# Mutating a minibinder against a GAF domain-containing protein

The surface this binder covers, on a GAF domain-containing protein, is a helical stretch lying beside a β-sheet. It is largely nonpolar in the middle, with acidic side chains toward either end. The 94-residue minibinder lays its helices 1 and 3 across it.

Target sequence: MGIYDVDFERGLVVNIAWSGYSAPSQPAFPMTQGLTARAIAGVRTVNAGNVADDSGYMTTFDSTRAEIIVPVLAHGHGDLVIGTLDVESEHLNAFDADAQALLEECARVLEAFWAESRLR

Starting binder: DRRKFRREIKRQLLRYVGPALEILREGENLSEEEFRREYRALIRAFGPPLPIDDPAAQELWESLRKVFAQFIVRRLAPRFPDQKDFIEEVLDEQ

Structure prediction before any mutation:
Amino acid sequence: MGIYDVDFERGLVVNIAWSGYSAPSQPAFPMTQGLTARAIAGVRTVNAGNVADDSGYMTTFDSTRAEIIVPVLAHGHGDLVIGTLDVESEHLNAFDADAQALLEECARVLEAFWAESRLR
Amino acid sequence: DRRKFRREIKRQLLRYVGPALEILREGENLSEEEFRREYRALIRAFGPPLPIDDPAAQELWESLRKVFAQFIVRRLAPRFPDQKDFIEEVLDEQ
């Protein structure tokens, strides 16, 4: 599991924190890359129950089978995506509607701290 | 009841995120003793696991708690450089 900042000046998605077996293999990557780019561009959760079926697939880990990416928004700027919650699983269809709802509620609660803490 | 579980998670997050946001905004106005007291209270409030009867939901929540603790430290430490070693030391106690 990881959380990432969107660095608009460099055009990168940058890891802030992680949990799991090992650190992310790509701690920074272009904001135009993978499922993350889809979540940013669409301003919505991307829930890939089988990452092998998705043409935009990018893995942090070789064993990843499912991935969910939840955007964190800065409201008042046209719903700008300033960060992401990114959860990967070795199990197909690991993130059901309740898991997605939980992660989306977490993102909404964190948005004020996220936005204010990334300034300066 | 999955709705009750989500409401409880939201309440837990608000108990954690609210104080973290207050430290971010007002921490420069606190004495060293006041800052350390508020920060330890924040970390302690995040500690207790919720009683969840869904193993997958429990595992996800525990991962979120770990990641959010790291996130809080990495955002607060640069803002309060005089407290940086203390902030990191309290996290390491987990």

All structures and outcomes here are computer predictions, with binding judged by a model's rating of the interface and never measured. Each round mutates the incumbent, the best design so far, and its mutations carry forward only if the variant replaces it. Mutations always refer to the binder.

## Round 1: L13R, L14N, L60F, F68M

Q: What happens with L13R and L14N in helix 1, plus L60F and F68M in helix 3?

A: The calculation strongly disfavors them. In the incumbent, binder L13, L14 and F68 cover target C106, V109 and L110, while binder L60 makes only glancing contact. The variant cannot be placed reliably, so its contacts are unknown. Disrupted nonpolar packing is plausible, but no single mutation can be blamed.

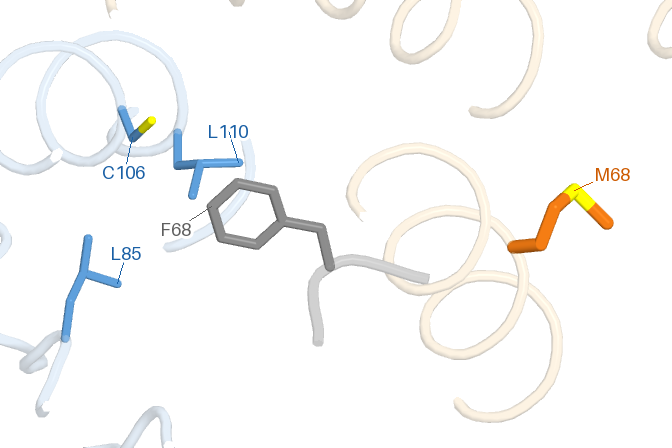
F68M laid onto the earlier pose, with the old side chain gray, the new one orange, and target L85, C106 and L110 blue. These views use one predicted model apiece and draw its polar contacts as dashes; a bond that most other predictions lack is treated as absent in the text.

## Round 2: F5R, S63V

Q: How do F5R in helix 1 and S63V in helix 3 fare?

A: The variant is far inferior by the score. Binder F5 grazes target L102 and binder S63 rests on target M1, whereas neither replacement holds a consistent contact. The whole binder sits differently, so the effect reaches beyond these two sites.

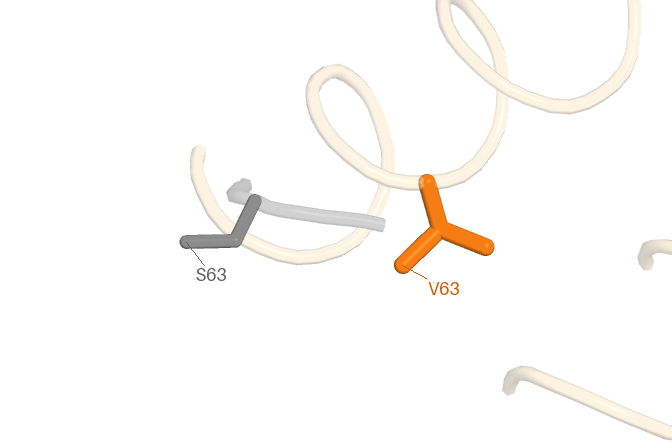
S63V, with the old binder laid onto the new pose and no target residue near enough to draw.

## Round 3: L24T, Q70F

Q: What follows from L24T in helix 1 and Q70F in helix 3?

A: Binding is predicted to weaken greatly. Binder L24 spans target F113, E116 and S117, but the shorter threonine reaches only S117. Binder F70 lies against target A17 and W18, yet cannot make glutamine's hydrogen bond to the W18 backbone. Either loss may contribute.

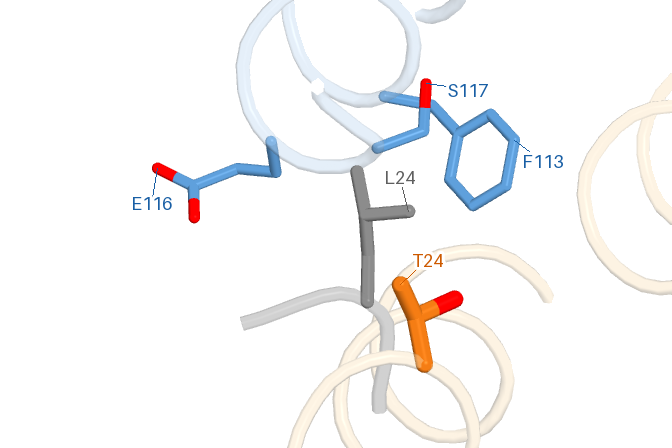
L24T beside target F113, E116 and S117.

## Round 4: D1M, S63Q, K66I

Q: What about D1M at the N-terminus, with S63Q and K66I in helix 3?

A: The calculation favors this set, which becomes the incumbent. Where aspartate has no lasting contact, binder M1 meets target D98, A99 and L102, with a backbone hydrogen bond to D98. The longer Q63 hydrogen-bonds to the backbone of target M1, and I66 settles against target S19, which lysine only brushes. Together these gains appear to outweigh lost salt bridges from binder R2 and R25.

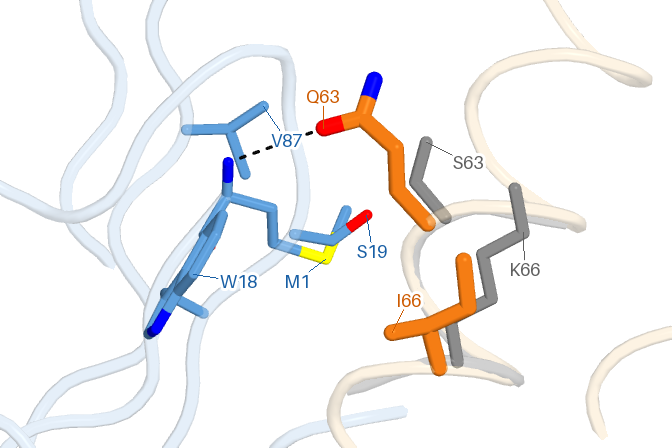
S63Q and K66I with target M1, W18, S19 and V87.

## Round 5: F71H, R79Y

Q: How does the design respond to F71H and R79Y in helix 3?

A: It is inferior by the score. Binder F71 sits among target I3, I16, L110, F113 and W114. The smaller, more polar histidine loses W114 and probably suits this hydrophobic pocket less well. Binder Y79 keeps arginine's hydrogen bond to the backbone of target S117 but drops the one to E116.

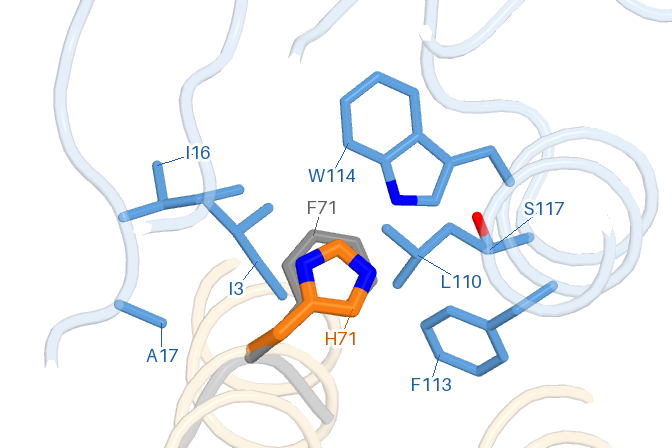
F71H among target I3, I16, A17, L110, F113, W114 and S117.

## Round 6: A20V, I66Q, I72V

Q: What do A20V in helix 1 and I66Q and I72V in helix 3 do?

A: They are heavily disfavored by the calculation. Binder positions 20 and 72 still touch target F113, and position 66 still touches target S19. Elsewhere, binder R75 loses its salt bridge to target D5 while binder R25 gains one to target E116. The contacts do not explain so large a drop.

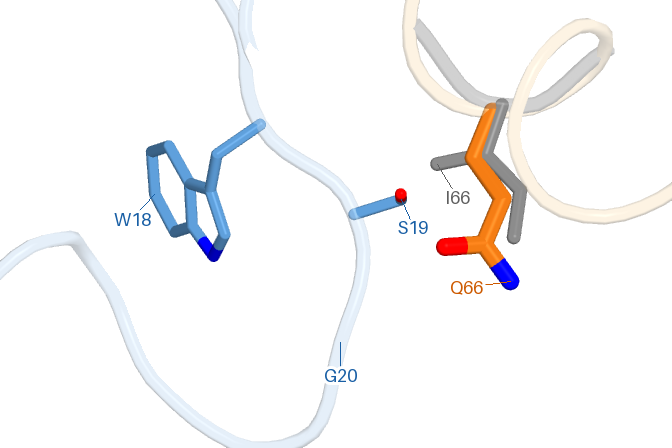
I66Q near target W18, S19 and G20.

## Round 7: M1I, F68A, Q70R

Q: Where do M1I, F68A and Q70R lead?

A: To much weaker predicted binding. The binder adopts another pose, in which I1 has no stable partner and R70 lacks glutamine's bond to target W18. Binder F68 covers target C106, V109 and L110, whereas alanine meets only F113. Removing that large central ring may be what unseats the binder, though it is not tested alone.

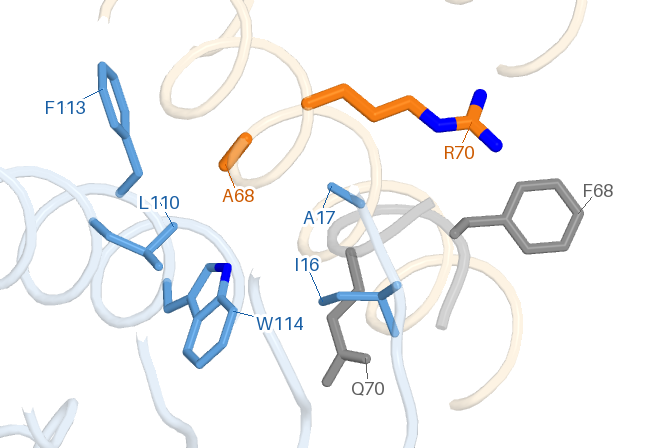
F68A and Q70R, with the old binder laid onto the new pose, near target I16, A17, L110, F113 and W114.

## Round 8: K10R, F71L, R74L

Q: What comes of K10R in helix 1 with F71L and R74L in helix 3?

A: The calculation disfavors the trio. Binder R10 keeps lysine's contact with target E105, but L71 no longer reaches target L110 or W114, and L74 cannot hydrogen-bond to the backbone of target I16. Both histidine and leucine at position 71 lose target W114, suggesting that phenylalanine fills the pocket better.

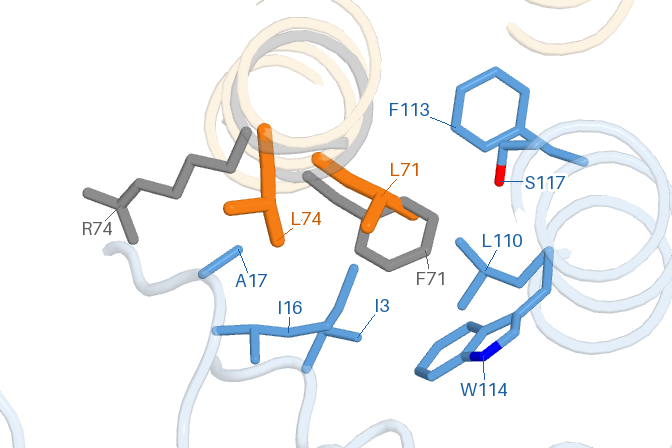
F71L and R74L with target I3, I16, A17, L110, F113, W114 and S117.

## Round 9: R6V, I9T, R74F

Q: How do R6V and I9T, early in helix 1, combine with R74F?

A: The result is far inferior by the score. Binder V6 touches target D98 but cannot form arginine's salt bridge, and T9 brings a polar group beside target L102. Binder F74 stays against target I16 without the backbone hydrogen bond. Packing alone seems a poor substitute for these polar links.

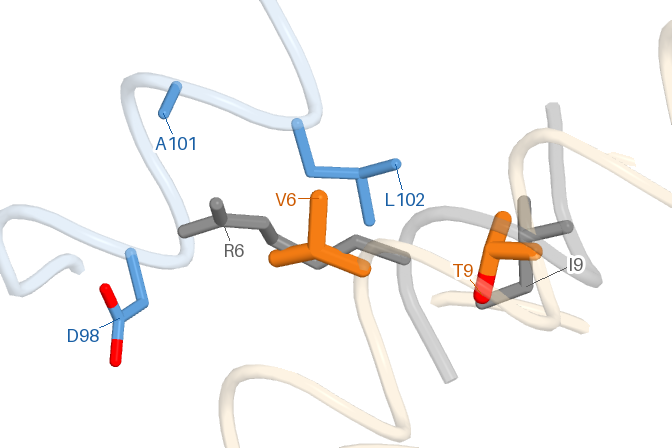
R6V and I9T facing target D98, A101 and L102.

## Round 10: K10V, L14R, L24Y, R75W

Q: What is the effect of K10V, L14R and L24Y in helix 1, with R75W in helix 3?

A: They are predicted to strengthen binding, and all four enter the incumbent. Binder V10 and R14 retain contacts with target E105 and V109 respectively, while Y24 touches only target E116. Binder W75 gives up the salt bridge to target D5 but hydrogen-bonds to the backbone of target F113. Binder R25 regains its bridge to target E116 as binder R6 loses its own to target D98. These mixed trades reveal no single cause.

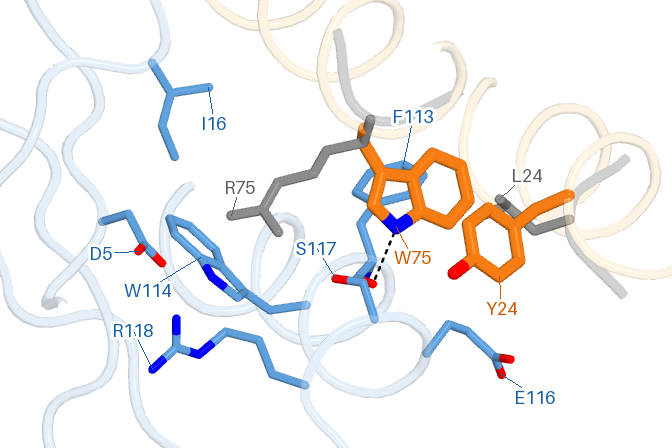
R75W and L24Y with target D5, I16, F113, W114, E116, S117 and R118.

## Round 11: L13K, L21W

Q: What if helix 1 carries L13K and L21W?

A: Predicted binding weakens sharply. Binder K13, like the leucine it replaces, only skims the target. Binder W21 adds contacts with target A112 and F113, while binder R25 loses its bridge to target E116. Crowding by tryptophan or a charge near the nonpolar patch could be responsible, but the contacts leave this open.

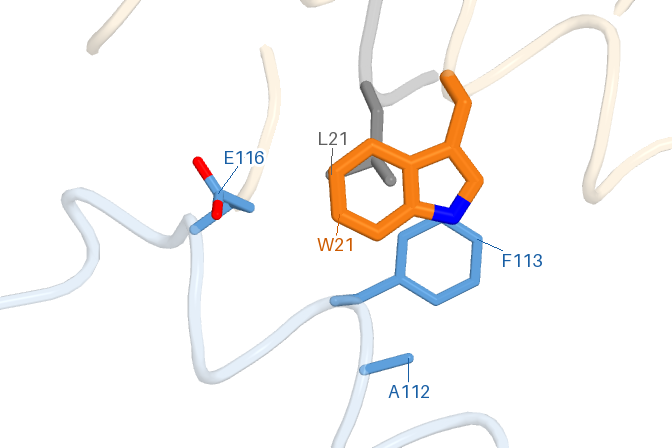
L21W against target A112, F113 and E116.

## Round 12: Y24K, R25H, Q70A

Q: How do Y24K, R25H and Q70A compare with the incumbent?

A: They are about level by the score, and the incumbent stays. Binder H25 swaps a salt bridge with target E116 for a hydrogen bond, while K24 and A70 hardly reach the target. Binder Q70's bond to target W18 therefore looks dispensable here, unless gains such as a backbone bond from binder Q63 to target S19 compensate.

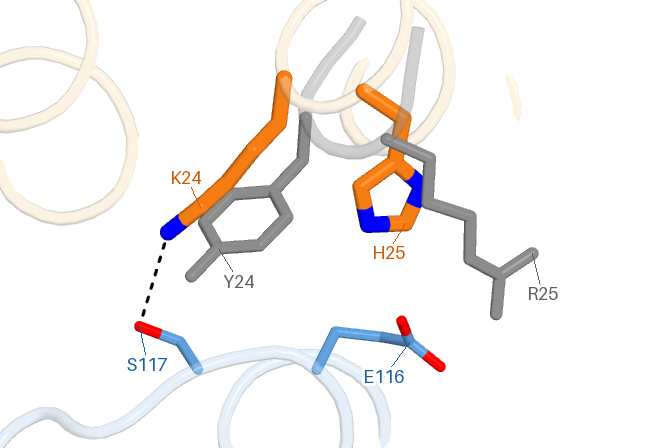
Y24K and R25H near target E116 and S117.

## Round 13: Q63E, W75R

Q: What results from Q63E and W75R in helix 3?

A: The pair is superior by the score and is carried forward. Binder E63 remains against target M1 and S19, without glutamine's backbone bond. The restored R75 forms a salt bridge with target D5, hydrogen-bonds to the side chain and backbone of target S117, and lies along target F113 and R118. Arginine's long stem and charged tip plausibly suit this mixed site, though E63 and binder R6's renewed bridge to target D98 may share the credit.

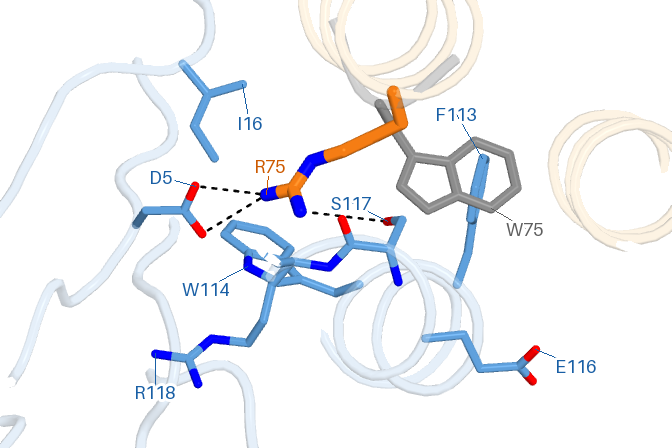
W75R among target D5, I16, F113, W114, E116, S117 and R118.

## Round 14: R6M, E63L

Q: What happens when R6M and E63L make two charged positions nonpolar?

A: The variant is strongly disfavored by the calculation. Methionine preserves packing on target A101 and L102 but forfeits salt bridges to target D98 and E105. Binder L63 still meets target M1 and S19, while binder R75 loses its bridge to target D5. As in round 9, lost charge pairing is a likely cost.

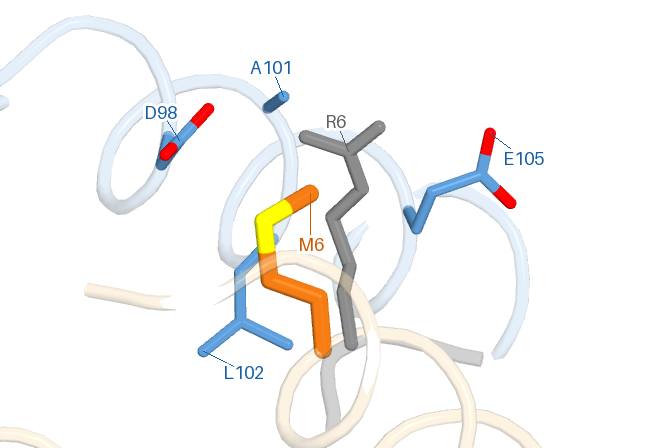
R6M beside target D98, A101, L102 and E105.

## Round 15: L13I, V17L, L21V, Q70V

Q: How does the design fare with L13I, V17L and L21V along helix 1, plus Q70V?

A: Binding is predicted to weaken. Binder position 13 shifts from target C106 to V109, position 17 keeps its partners, and position 21 trades target A112 for E116. Binder V70 lacks the bond to target W18, and binder R75 loses its bridge to target D5. The helix 1 changes are all nonpolar, so shape may matter as well as hydrophobicity.

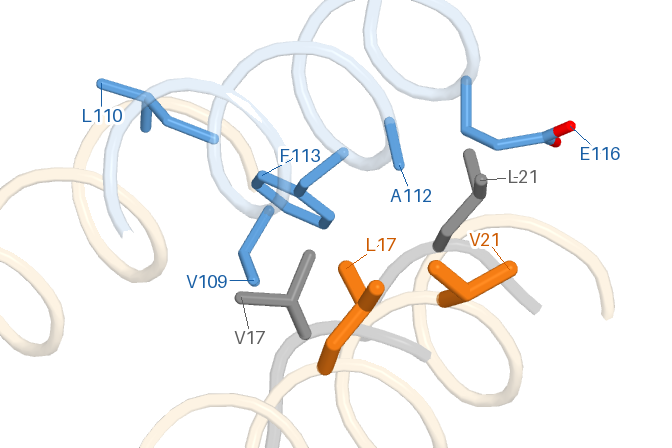
V17L and L21V with target V109, L110, A112, F113 and E116.

## Round 16: V17I, A20L, E63L, R75L

Q: What do V17I, A20L, E63L and R75L produce?

A: A design far inferior by the score. Binder I17 and L63 keep their predecessors' partners, but L20 only grazes target F113, hinting that alanine fits better. Binder L75 touches target F113 and S117 with neither the D5 salt bridge nor the S117 hydrogen bonds. E63L also appears in round 14's large drop, so it too is suspect.

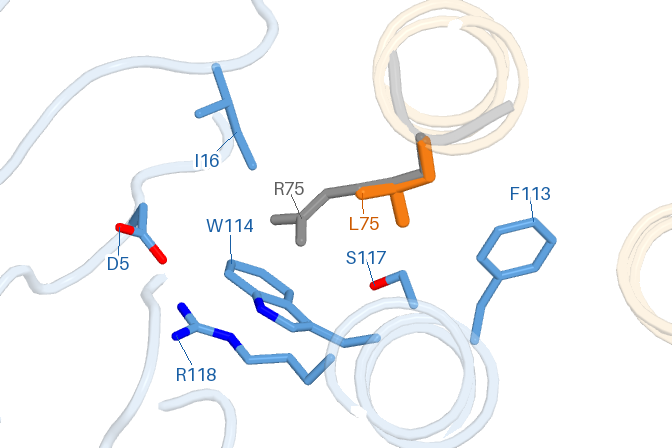
R75L with target D5, I16, F113, W114, S117 and R118.

## Round 17: F68W, R75S

Q: What about F68W and R75S in helix 3?

A: These are disfavored by the calculation. Despite its larger ring, binder W68 loses target C106, keeping V109 and L110. The short S75 touches only target F113 and makes none of arginine's polar links. Either could matter, although round 10 shows that a design can advance without R75.

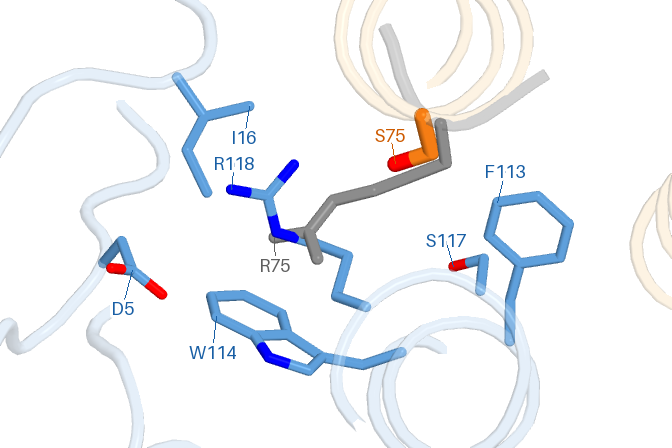
R75S near target D5, I16, F113, W114, S117 and R118.

## Round 18: E63Q, Q70R, I72F

Q: How do E63Q, Q70R and I72F in helix 3 turn out?

A: The variant is inferior by the score. Binder Q63 regains its bond to the backbone of target M1, R70 preserves the one to target W18, and F72 stays on target F113. These contacts offer little explanation. The cost may lie in helix 1, where binder L13, V17 and Y24 lose target C106, V109 and F113 respectively.

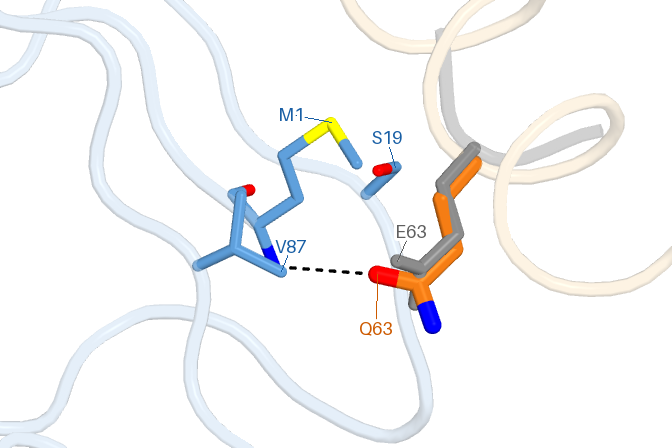
E63Q beside target M1, S19 and V87.

## The resulting design

The best design is the incumbent from round 13, which differs from the start by D1M, K10V, L14R, L24Y, S63E and K66I. It is far superior to the start by the score, and its interface is predicted with confidence.

Final sequence: MRRKFRREIVRQLRRYVGPALEIYREGENLSEEEFRREYRALIRAFGPPLPIDDPAAQELWEELRIVFAQFIVRRLAPRFPDQKDFIEEVLDEQ

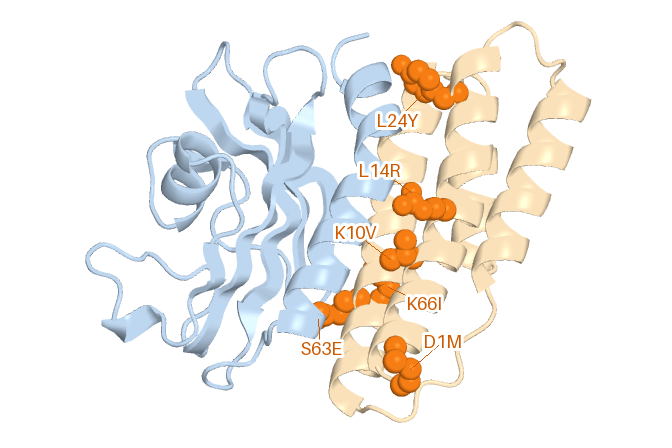
The final complex, with the target pale blue, the binder pale orange, and side chains that differ from the start as orange spheres.

## What this target wants from a binder

Because the mutations come in groups, preferences at single positions are inferences. The predictions favor a closely fitted hydrophobic center, with binder F68 over target C106, V109 and L110, and binder F71 reaching target W114. Binder V17, A20, L21, Y24 and I72 surround target F113, while binder I9 and L13 cover target L102 and C106.

Toward the edges, they favor arginines with polar partners: binder R6 with target D98 and E105, binder R74 with the backbone of target I16, and binder R75 with target D5 and S117. Beside target M1 and S19, the favored designs carry glutamate or glutamine at position 63 and isoleucine at 66. Binder positions 10, 14, 24, 25 and 70 accept some substitutions, and tryptophan can serve at 75.

The predictions argue against replacing either central phenylalanine, putting a positive charge at position 13, enlarging A20, or using purely nonpolar side chains at positions 6, 63 and 74.